# Side-chain substitutions in a nanobody against the molybdopterin synthase sulfur carrier subunit

An exposed strand flanked by both hydrocarbon and charge poses a mixed chemical problem: a binder must cover nonpolar side chains while compensating the polar groups it takes out of water. Here that surface belongs to the molybdopterin synthase sulfur carrier subunit from Gemmatimonadota, and the binder is a nanobody. All structures and binding effects are computed, and none of these proteins has been made or assayed.

Target sequence: MLTSRLESAAIHVQLFARYADLLGAGSVELPAEGVATVGDVLARIRALPGGSDIGSGALVAVNLRQARPDQPVSPGDEVAVLPPLAGG

Starting nanobody: QVQLQESGGGLVQAGGSLRLSCAASERTLRLLLWGWFRQGPGKEREFAAAINWSDGSTYYADSVKGRFTISRDNDKNTVYLQMNSLKPDDTAVYYCAASEFVIEELLRDLRLYAYWGQGTQVTVSS

Folding the sequences together gives this model.
Amino acid sequence: MLTSRLESAAIHVQLFARYADLLGAGSVELPAEGVATVGDVLARIRALPGGSDIGSGALVAVNLRQARPDQPVSPGDEVAVLPPLAGG
Amino acid sequence: QVQLQESGGGLVQAGGSLRLSCAASERTLRLLLWGWFRQGPGKEREFAAAINWSDGSTYYADSVKGRFTISRDNDKNTVYLQMNSLKPDDTAVYYCAASEFVIEELLRDLRLYAYWGQGTQVTVSS
């Protein structure tokens, strides 16, 4: 299905493991407006109730590819946020 | 700063209908979740309905499901609450609210919504 309006310009975030438990939710949609990078996405998520406990060690993928905080994000991107690997 | 303004409240007999409107003061792409909460006499503010602006998905409290319909008008930055088959228990101040985030598990939680209108009174007489 083709996206037809600016209303579909959301960024979809999937939260895994203890991060999903912290927010009480496995997924979040947030607006792409004002969000340029993975770091911006993380900042928005950390501002939610329970989100402040998502630490600096979080692992991030954008559209199934490992991503760094300075990596750009675009409308419609899927961002996965996972806790650090065991021992991390 | 985006401001929300409700309208359409009033007095109506049981079984009647009202349509509430909530308009944003300016067009914005940041408000992905819009909702209605209500506060009856002596009660806590409670969730009534919400709509995901981006995909049109709607959500309702059990107490209003089937009687209330939330909808949007993209061109007017406005959401509506059509309230049918009104009961005296629907008497409340109705508040429009909005959030930058869509989180299905939290859409009933007041803390998700950062933007609020002033409220409009709906009174349903028996």

Numbering is sequential along each chain rather than by an antibody scheme. Initially, the binder's Val102 in CDR3 pairs its backbone with the target's Glu29, which also accepts hydrogen bonds from Asn52 and Ser54 in CDR2. The binder's Leu32 in CDR1 covers target residues Glu29 to Pro31, while its Phe101 and Ile103 meet the target's Val28 and Leu48. Each mutant is made from the running best, at first the starting design, and compared with it.

## Aspartate 55 to serine

Changing aspartate 55 to serine leaves the modelled likelihood of binding about the same. This CDR2 aspartate sits near the like charge of the target's Glu29, whereas serine makes no lasting contact. Any repulsion appears to cost little, and the starting design is retained.

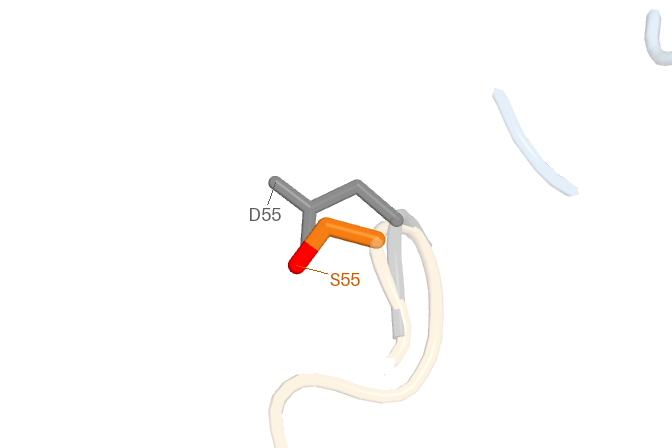
Aspartate 55 to serine, with the old side chain gray and the new one orange; target residues, blue in the close-ups, are too distant to appear here. Throughout, dashed lines are the polar contacts of just the one model drawn; only those that persist from model to model count as bonds in the text.

## Isoleucine 103 to leucine and glutamate 105 to isoleucine

With isoleucine 103 to leucine and glutamate 105 to isoleucine, the mutant is far less likely to bind, by the model. These CDR3 residues originally rest against the target's Val28 and Leu48, and its Ala25, respectively. The mutant cannot be placed reliably, and the two effects cannot be separated.

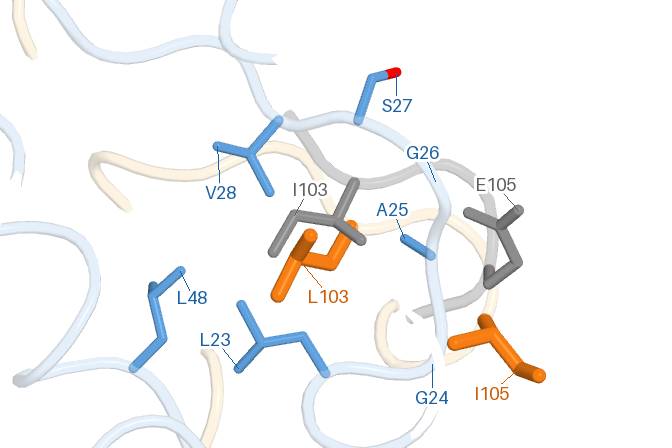
Isoleucine 103 to leucine and glutamate 105 to isoleucine, near target Ala25, Val28 and Leu48.

## Glutamate 105 to arginine

Substituting glutamate 105 to arginine makes predicted binding far less likely. The glutamate lies against the target's Ala25; with a longer side chain of opposite charge, no dependable complex emerges. That modest original contact does not explain so large a loss.

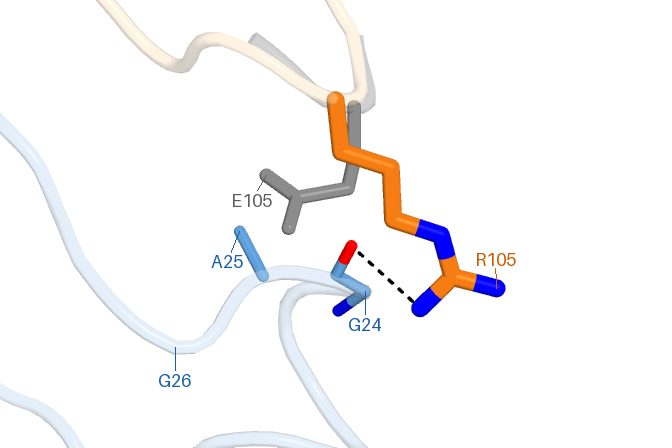
Glutamate 105 to arginine, beside target Gly24, Ala25 and Gly26.

## Glutamate 105 to phenylalanine and leucine 106 to tryptophan

Glutamate 105 to phenylalanine, paired with leucine 106 to tryptophan, sharply lowers the computed chance of binding. The original residues meet the target's Ala25 and graze its Leu23, respectively, and the mutant's orientation is uncertain. This small-residue target loop may offer little shelter for two aromatic groups.

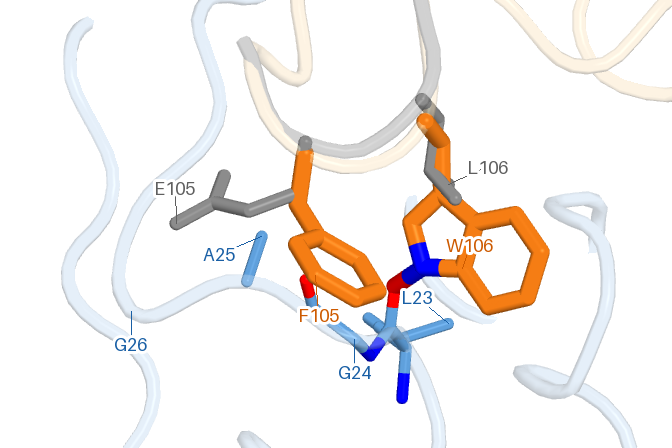
Glutamate 105 to phenylalanine and leucine 106 to tryptophan, along target Leu23 to Gly26.

## Glutamate 105 to threonine

The glutamate 105 to threonine mutant is far less likely to bind, by the model. Again, contact with the target's Ala25 gives way to an unresolved arrangement. Threonine is small, so bulk cannot explain every loss here. The acid itself may matter, although it has no evident charged partner.

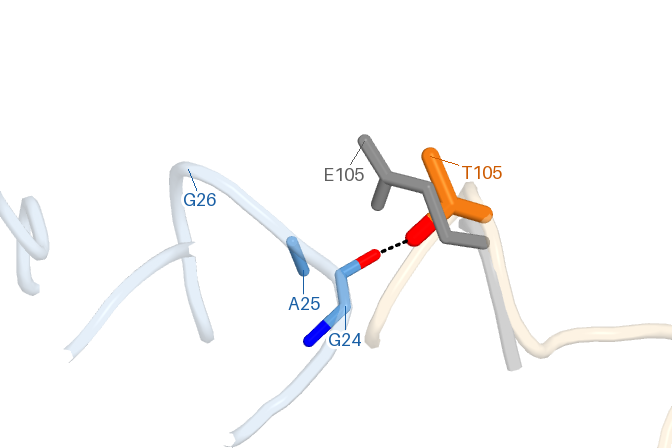
Threonine replacing glutamate 105, next to target Gly24, Ala25 and Gly26.

## Phenylalanine 101 to valine

Changing phenylalanine 101 to valine makes binding more likely, by the model, and this mutant becomes the running best. The ring touches the target's Val28, Leu30, Arg44 and Leu48, whereas valine keeps only the leucines. The binder's Leu29 also loses its backbone hydrogen bond to target Glu33. The contacts therefore leave the gain unexplained.

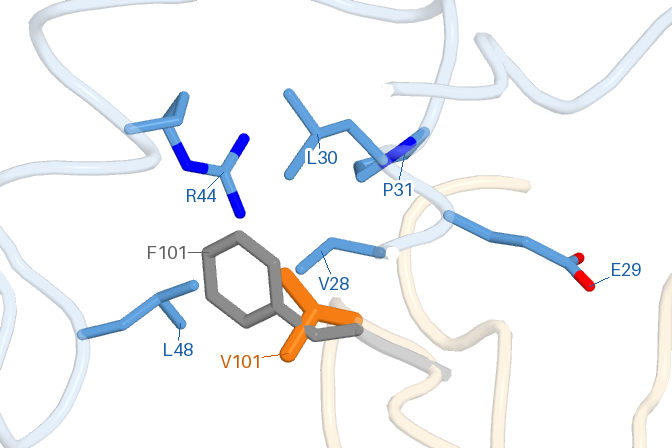
Phenylalanine 101 to valine, among target Val28, Leu30, Arg44 and Leu48.

## Glutamate 100 to aspartate

With glutamate 100 to aspartate, the model finds binding less likely. In the running best this CDR3 glutamate forms a salt bridge with the target's Arg44, and aspartate preserves it. Being one methylene shorter, aspartate may reach the same partner with less favorable geometry.

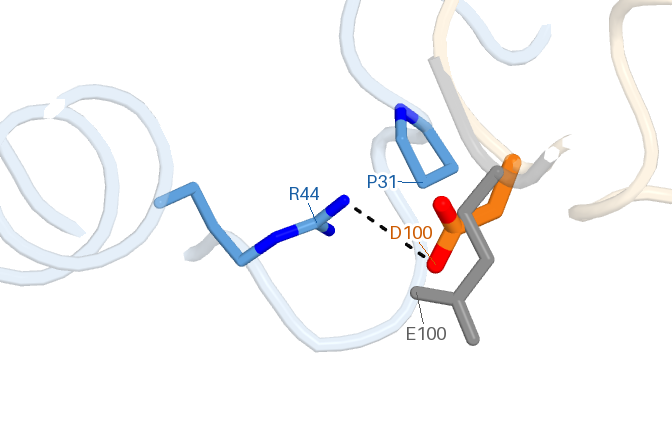
Glutamate 100 to aspartate, with target Pro31 and Arg44.

## Tryptophan 34 to tyrosine and glutamate 100 to aspartate

Combining tryptophan 34 to tyrosine with glutamate 100 to aspartate reduces the predicted chance of binding. Neither aromatic at CDR1 position 34 engages the target steadily. Aspartate keeps the salt bridge to target Arg44 and leans on Pro31, but the result resembles that of aspartate alone.

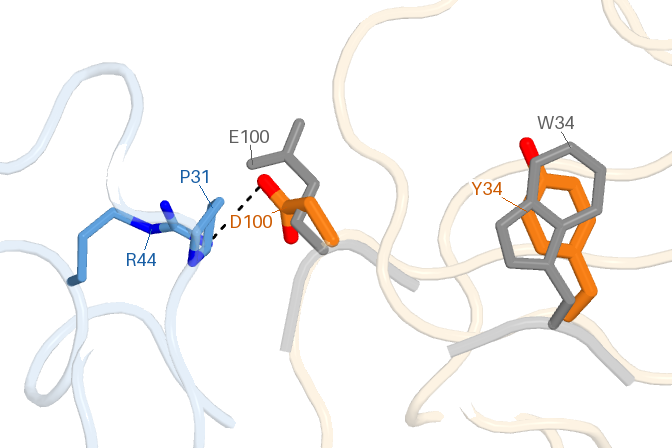
Tryptophan 34 to tyrosine and glutamate 100 to aspartate, with target Pro31 and Arg44.

## Serine 54 to tyrosine

Serine 54 to tyrosine gives a mutant less likely to bind, by the model. Serine donates a hydrogen bond to the target's Glu29, while tyrosine instead rests on its Ala9. A small nonpolar contact apparently does not repay the loss of a hydroxyl close to the carboxylate.

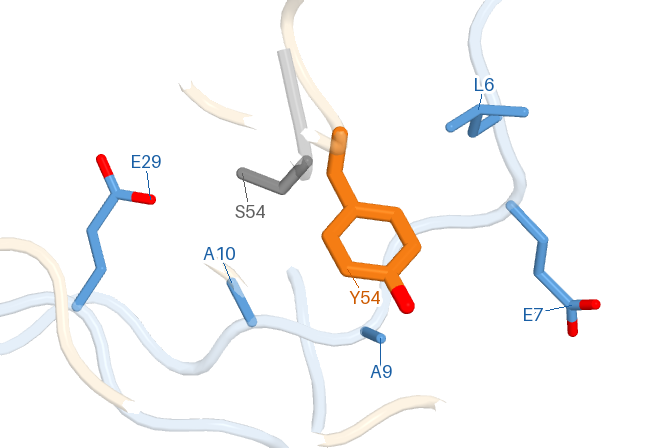
Serine 54 to tyrosine, near target Ala9, Ala10 and Glu29.

## Aspartate 55 to serine and valine 101 to tyrosine

Together, aspartate 55 to serine and valine 101 to tyrosine make modelled binding more likely, and both are carried forward. Serine removes the like charge near target Glu29. Tyrosine keeps valine's contacts with target Leu30 and Leu48, lies against Arg44, and hydrogen-bonds to that arginine's side chain and backbone. Tyrosine is the likelier contributor, since the serine alone is neutral in the starting design.

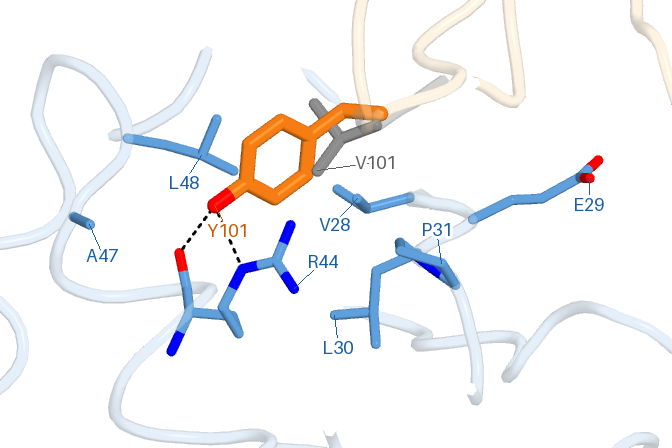
Valine 101 to tyrosine, among target Leu30, Arg44 and Leu48.

## Tryptophan 34 to tyrosine

On its own, tryptophan 34 to tyrosine leaves the predicted chance of binding essentially unchanged. Neither ring makes a persistent target contact, which is consistent with tolerance of this exchange. The running best keeps tryptophan.

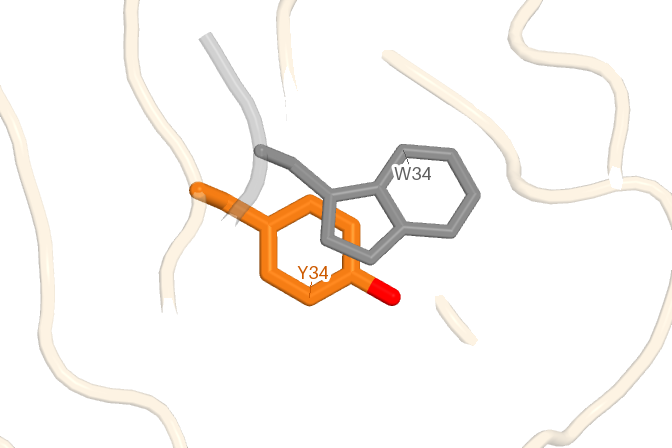
Tryptophan 34 to tyrosine, with no target residue near enough to draw.

## Leucine 32 to glutamate and tyrosine 101 to valine

A mutant carrying leucine 32 to glutamate and tyrosine 101 to valine is far less likely to bind, by the model. The nanobody relocates: position 32 loses the target's Glu29, Leu30 and Pro31, and position 101 leaves target Arg44 and its neighboring leucines for Phe16 and Leu82. Because valine is accommodated in an earlier design, the suspicion falls on placing an acid against hydrocarbon and beside another acid.

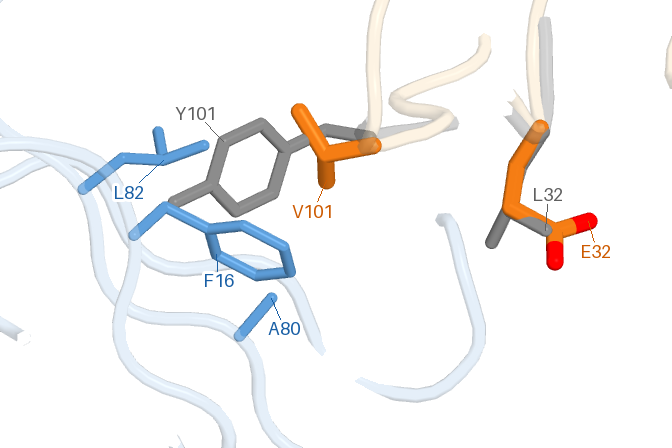
Leucine 32 to glutamate and tyrosine 101 to valine, with the old binder laid onto the new pose near target Phe16, Ala80 and Leu82.

## Leucine 106 to phenylalanine and leucine 112 to serine

Leucine 106 to phenylalanine with leucine 112 to serine raises the computed likelihood of binding, giving a new running best. Leu106 only brushes target Leu23, whereas phenylalanine settles on target Gly24, whose exposed backbone may suit a flat ring. Position 112, also in CDR3, has no steady contact either way.

The binder's Glu100 gains a backbone hydrogen bond to target Arg44 and leaves Pro31, while its Tyr101 loses target Leu30 and the bond to Arg44's backbone. Neither substitution can be credited separately.

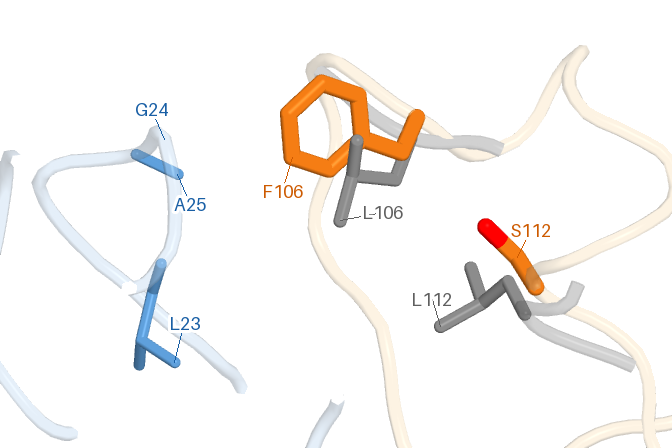
Leucine 106 to phenylalanine and leucine 112 to serine, with target Leu23, Gly24 and Ala25.

## Glutamate 100 to aspartate and glutamate 105 to glycine

When glutamate 100 to aspartate accompanies glutamate 105 to glycine, predicted binding becomes far less likely. Glu100 holds target Arg44 by a salt bridge and a backbone hydrogen bond, while Glu105 skims target Ala25 and Gly26. The mutant has no well-defined placement, perhaps because a shorter acid and a more flexible backbone together unsettle CDR3.

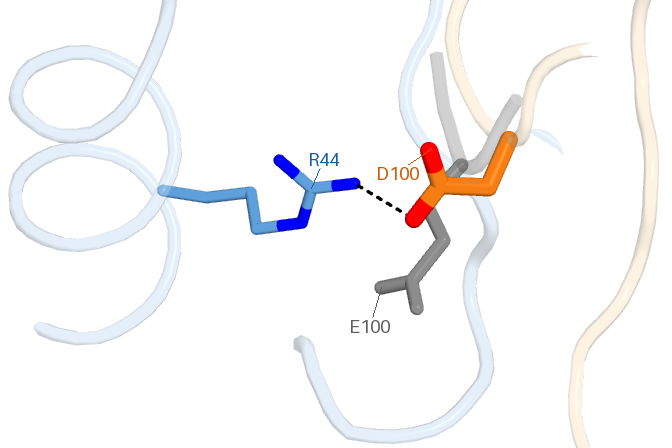
Glutamate 100 to aspartate, beside target Arg44.

## Leucine 29 to serine and glutamate 105 to glycine

Leucine 29 to serine plus glutamate 105 to glycine makes binding less likely, by the model. The CDR1 leucine rests on the target's Glu7 and Glu33. Serine still touches Glu7 and forms hydrogen bonds to its backbone and to Glu33, while glycine loses the light contact with target Ala25 and Gly26. The new bonds bring no net benefit, although either substitution could cause the decline.

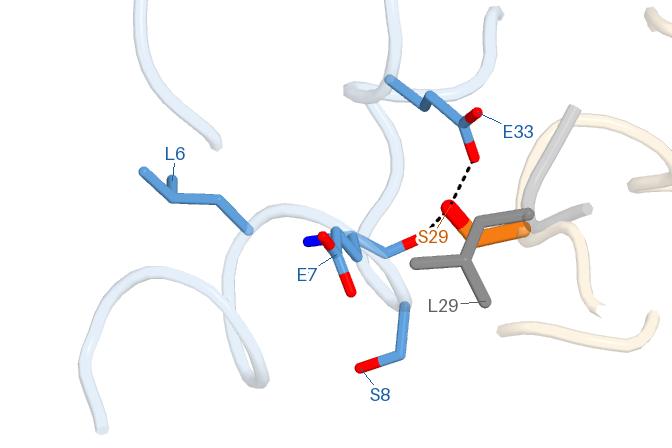
Leucine 29 to serine, near target Glu7, Ser8 and Glu33.

## Arginine 30 to serine and tyrosine 101 to arginine

The model rates arginine 30 to serine with tyrosine 101 to arginine as far less likely to bind. In the running best, CDR1 Arg30 lies against target Glu33, and Tyr101 against target Val28 and Leu48. No trustworthy complex results. A cation at 101 plausibly suits neither those nonpolar residues nor the target's nearby Arg44, but shortening residue 30 may also contribute.

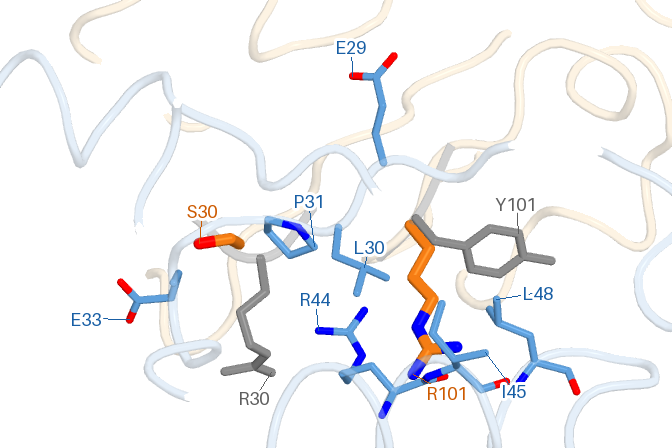
Arginine 30 to serine and tyrosine 101 to arginine, laid onto the earlier pose near target Glu33, Arg44 and Leu48.

## Tyrosine 101 to phenylalanine

Changing tyrosine 101 to phenylalanine lowers the modelled chance of binding. Both rings contact the target's Val28 and Leu48, and the binder's Glu105 now rests on target Ala25. The comparison isolates the hydroxyl as useful, but tyrosine shows no steady hydrogen bond in this running best, so the contacts do not reveal why.

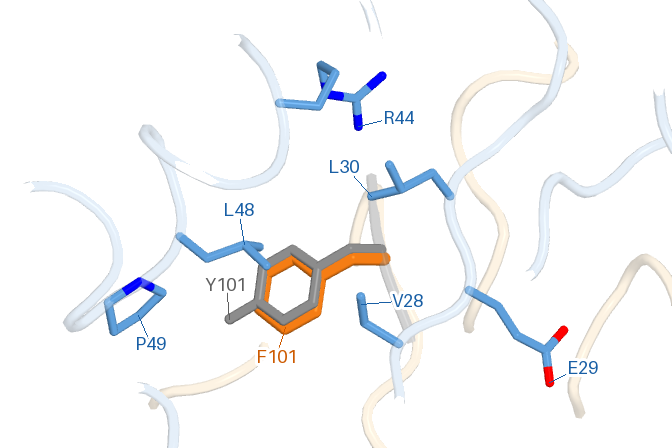
Tyrosine 101 to phenylalanine, among target Val28, Arg44 and Leu48.

## Arginine 30 to asparagine and serine 54 to glutamate

With arginine 30 to asparagine and serine 54 to glutamate, binding is far less likely, by the model. Arg30 contacts target Glu33, Ser54 lightly touches target Ser8 to Ala10, and the mutant's position cannot be established. Both substitutions make the binder more negative near target acids, which may explain the loss.

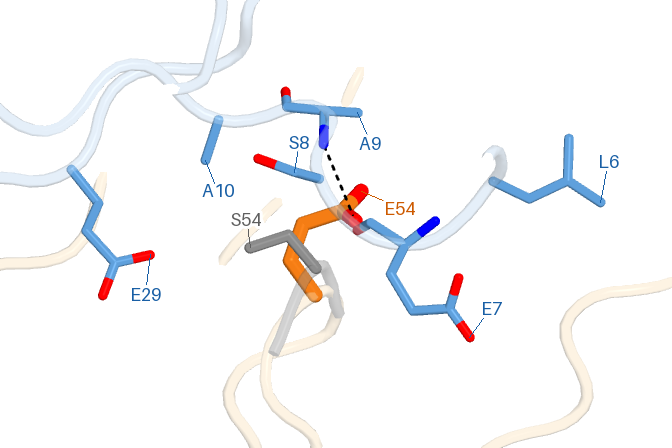
Serine 54 to glutamate, near target Ser8, Ala9, Ala10 and Glu29.

## Tyrosine 101 to leucine and phenylalanine 106 to tyrosine

Tyrosine 101 to leucine together with phenylalanine 106 to tyrosine greatly reduces the predicted likelihood of binding. Leucine keeps target Leu48 but trades Val28 for Leu30. Tyr106 stays on target Gly24 and hydrogen-bonds to the Leu23 backbone. Meanwhile, the binder's Leu29 leaves target Glu7, and its Glu100 loses the backbone bond to target Arg44. These wider losses may outweigh the new bond, with neither substitution isolated.

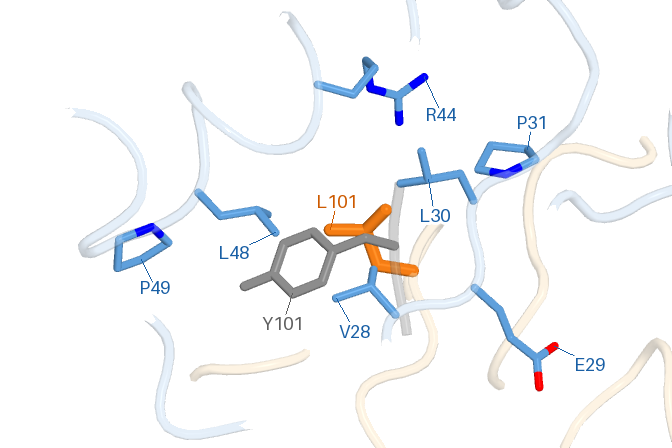
Tyrosine 101 to leucine, among target Val28, Leu30 and Leu48.

## The resulting design and the needs of the site

The best design overall carries aspartate 55 to serine, phenylalanine 101 to tyrosine, leucine 106 to phenylalanine and leucine 112 to serine. By the model, it is far more likely to bind than the start, and its interface is predicted with confidence.

Final nanobody: QVQLQESGGGLVQAGGSLRLSCAASERTLRLLLWGWFRQGPGKEREFAAAINWSSGSTYYADSVKGRFTISRDNDKNTVYLQMNSLKPDDTAVYYCAASEYVIEEFLRDLRSYAYWGQGTQVTVSS

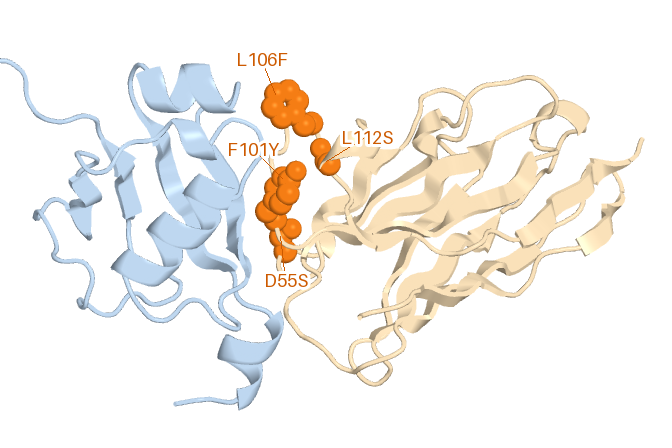
The final complex, with the target pale blue, the binder pale orange and side chains that differ from the start as orange spheres.

The predictions favor an interface built around the target's Val28 to Pro31 segment. The binder's Val102 backbone and Asn52 hydrogen-bond to target Glu29, though neither is varied here. Nonpolar Leu32 and Ile103 cover the segment, and Leu29 and Arg30 lie against target Glu33. Position 100 favors glutamate over aspartate opposite target Arg44, and position 101 favors tyrosine against target Val28 and Leu48. Phenylalanine at 106 covers target Gly24, with its benefit seen only alongside Ser112. Serine at 54 and glutamate at 105 are best kept, the latter for unclear reasons.

The predictions disfavor a bulky ring at binder position 54 and, on evidence from paired substitutions, acids at 32 or 54, arginine at 101 and removal of Arg30. Additional contacts or hydrogen bonds alone do not reliably make modelled binding more likely.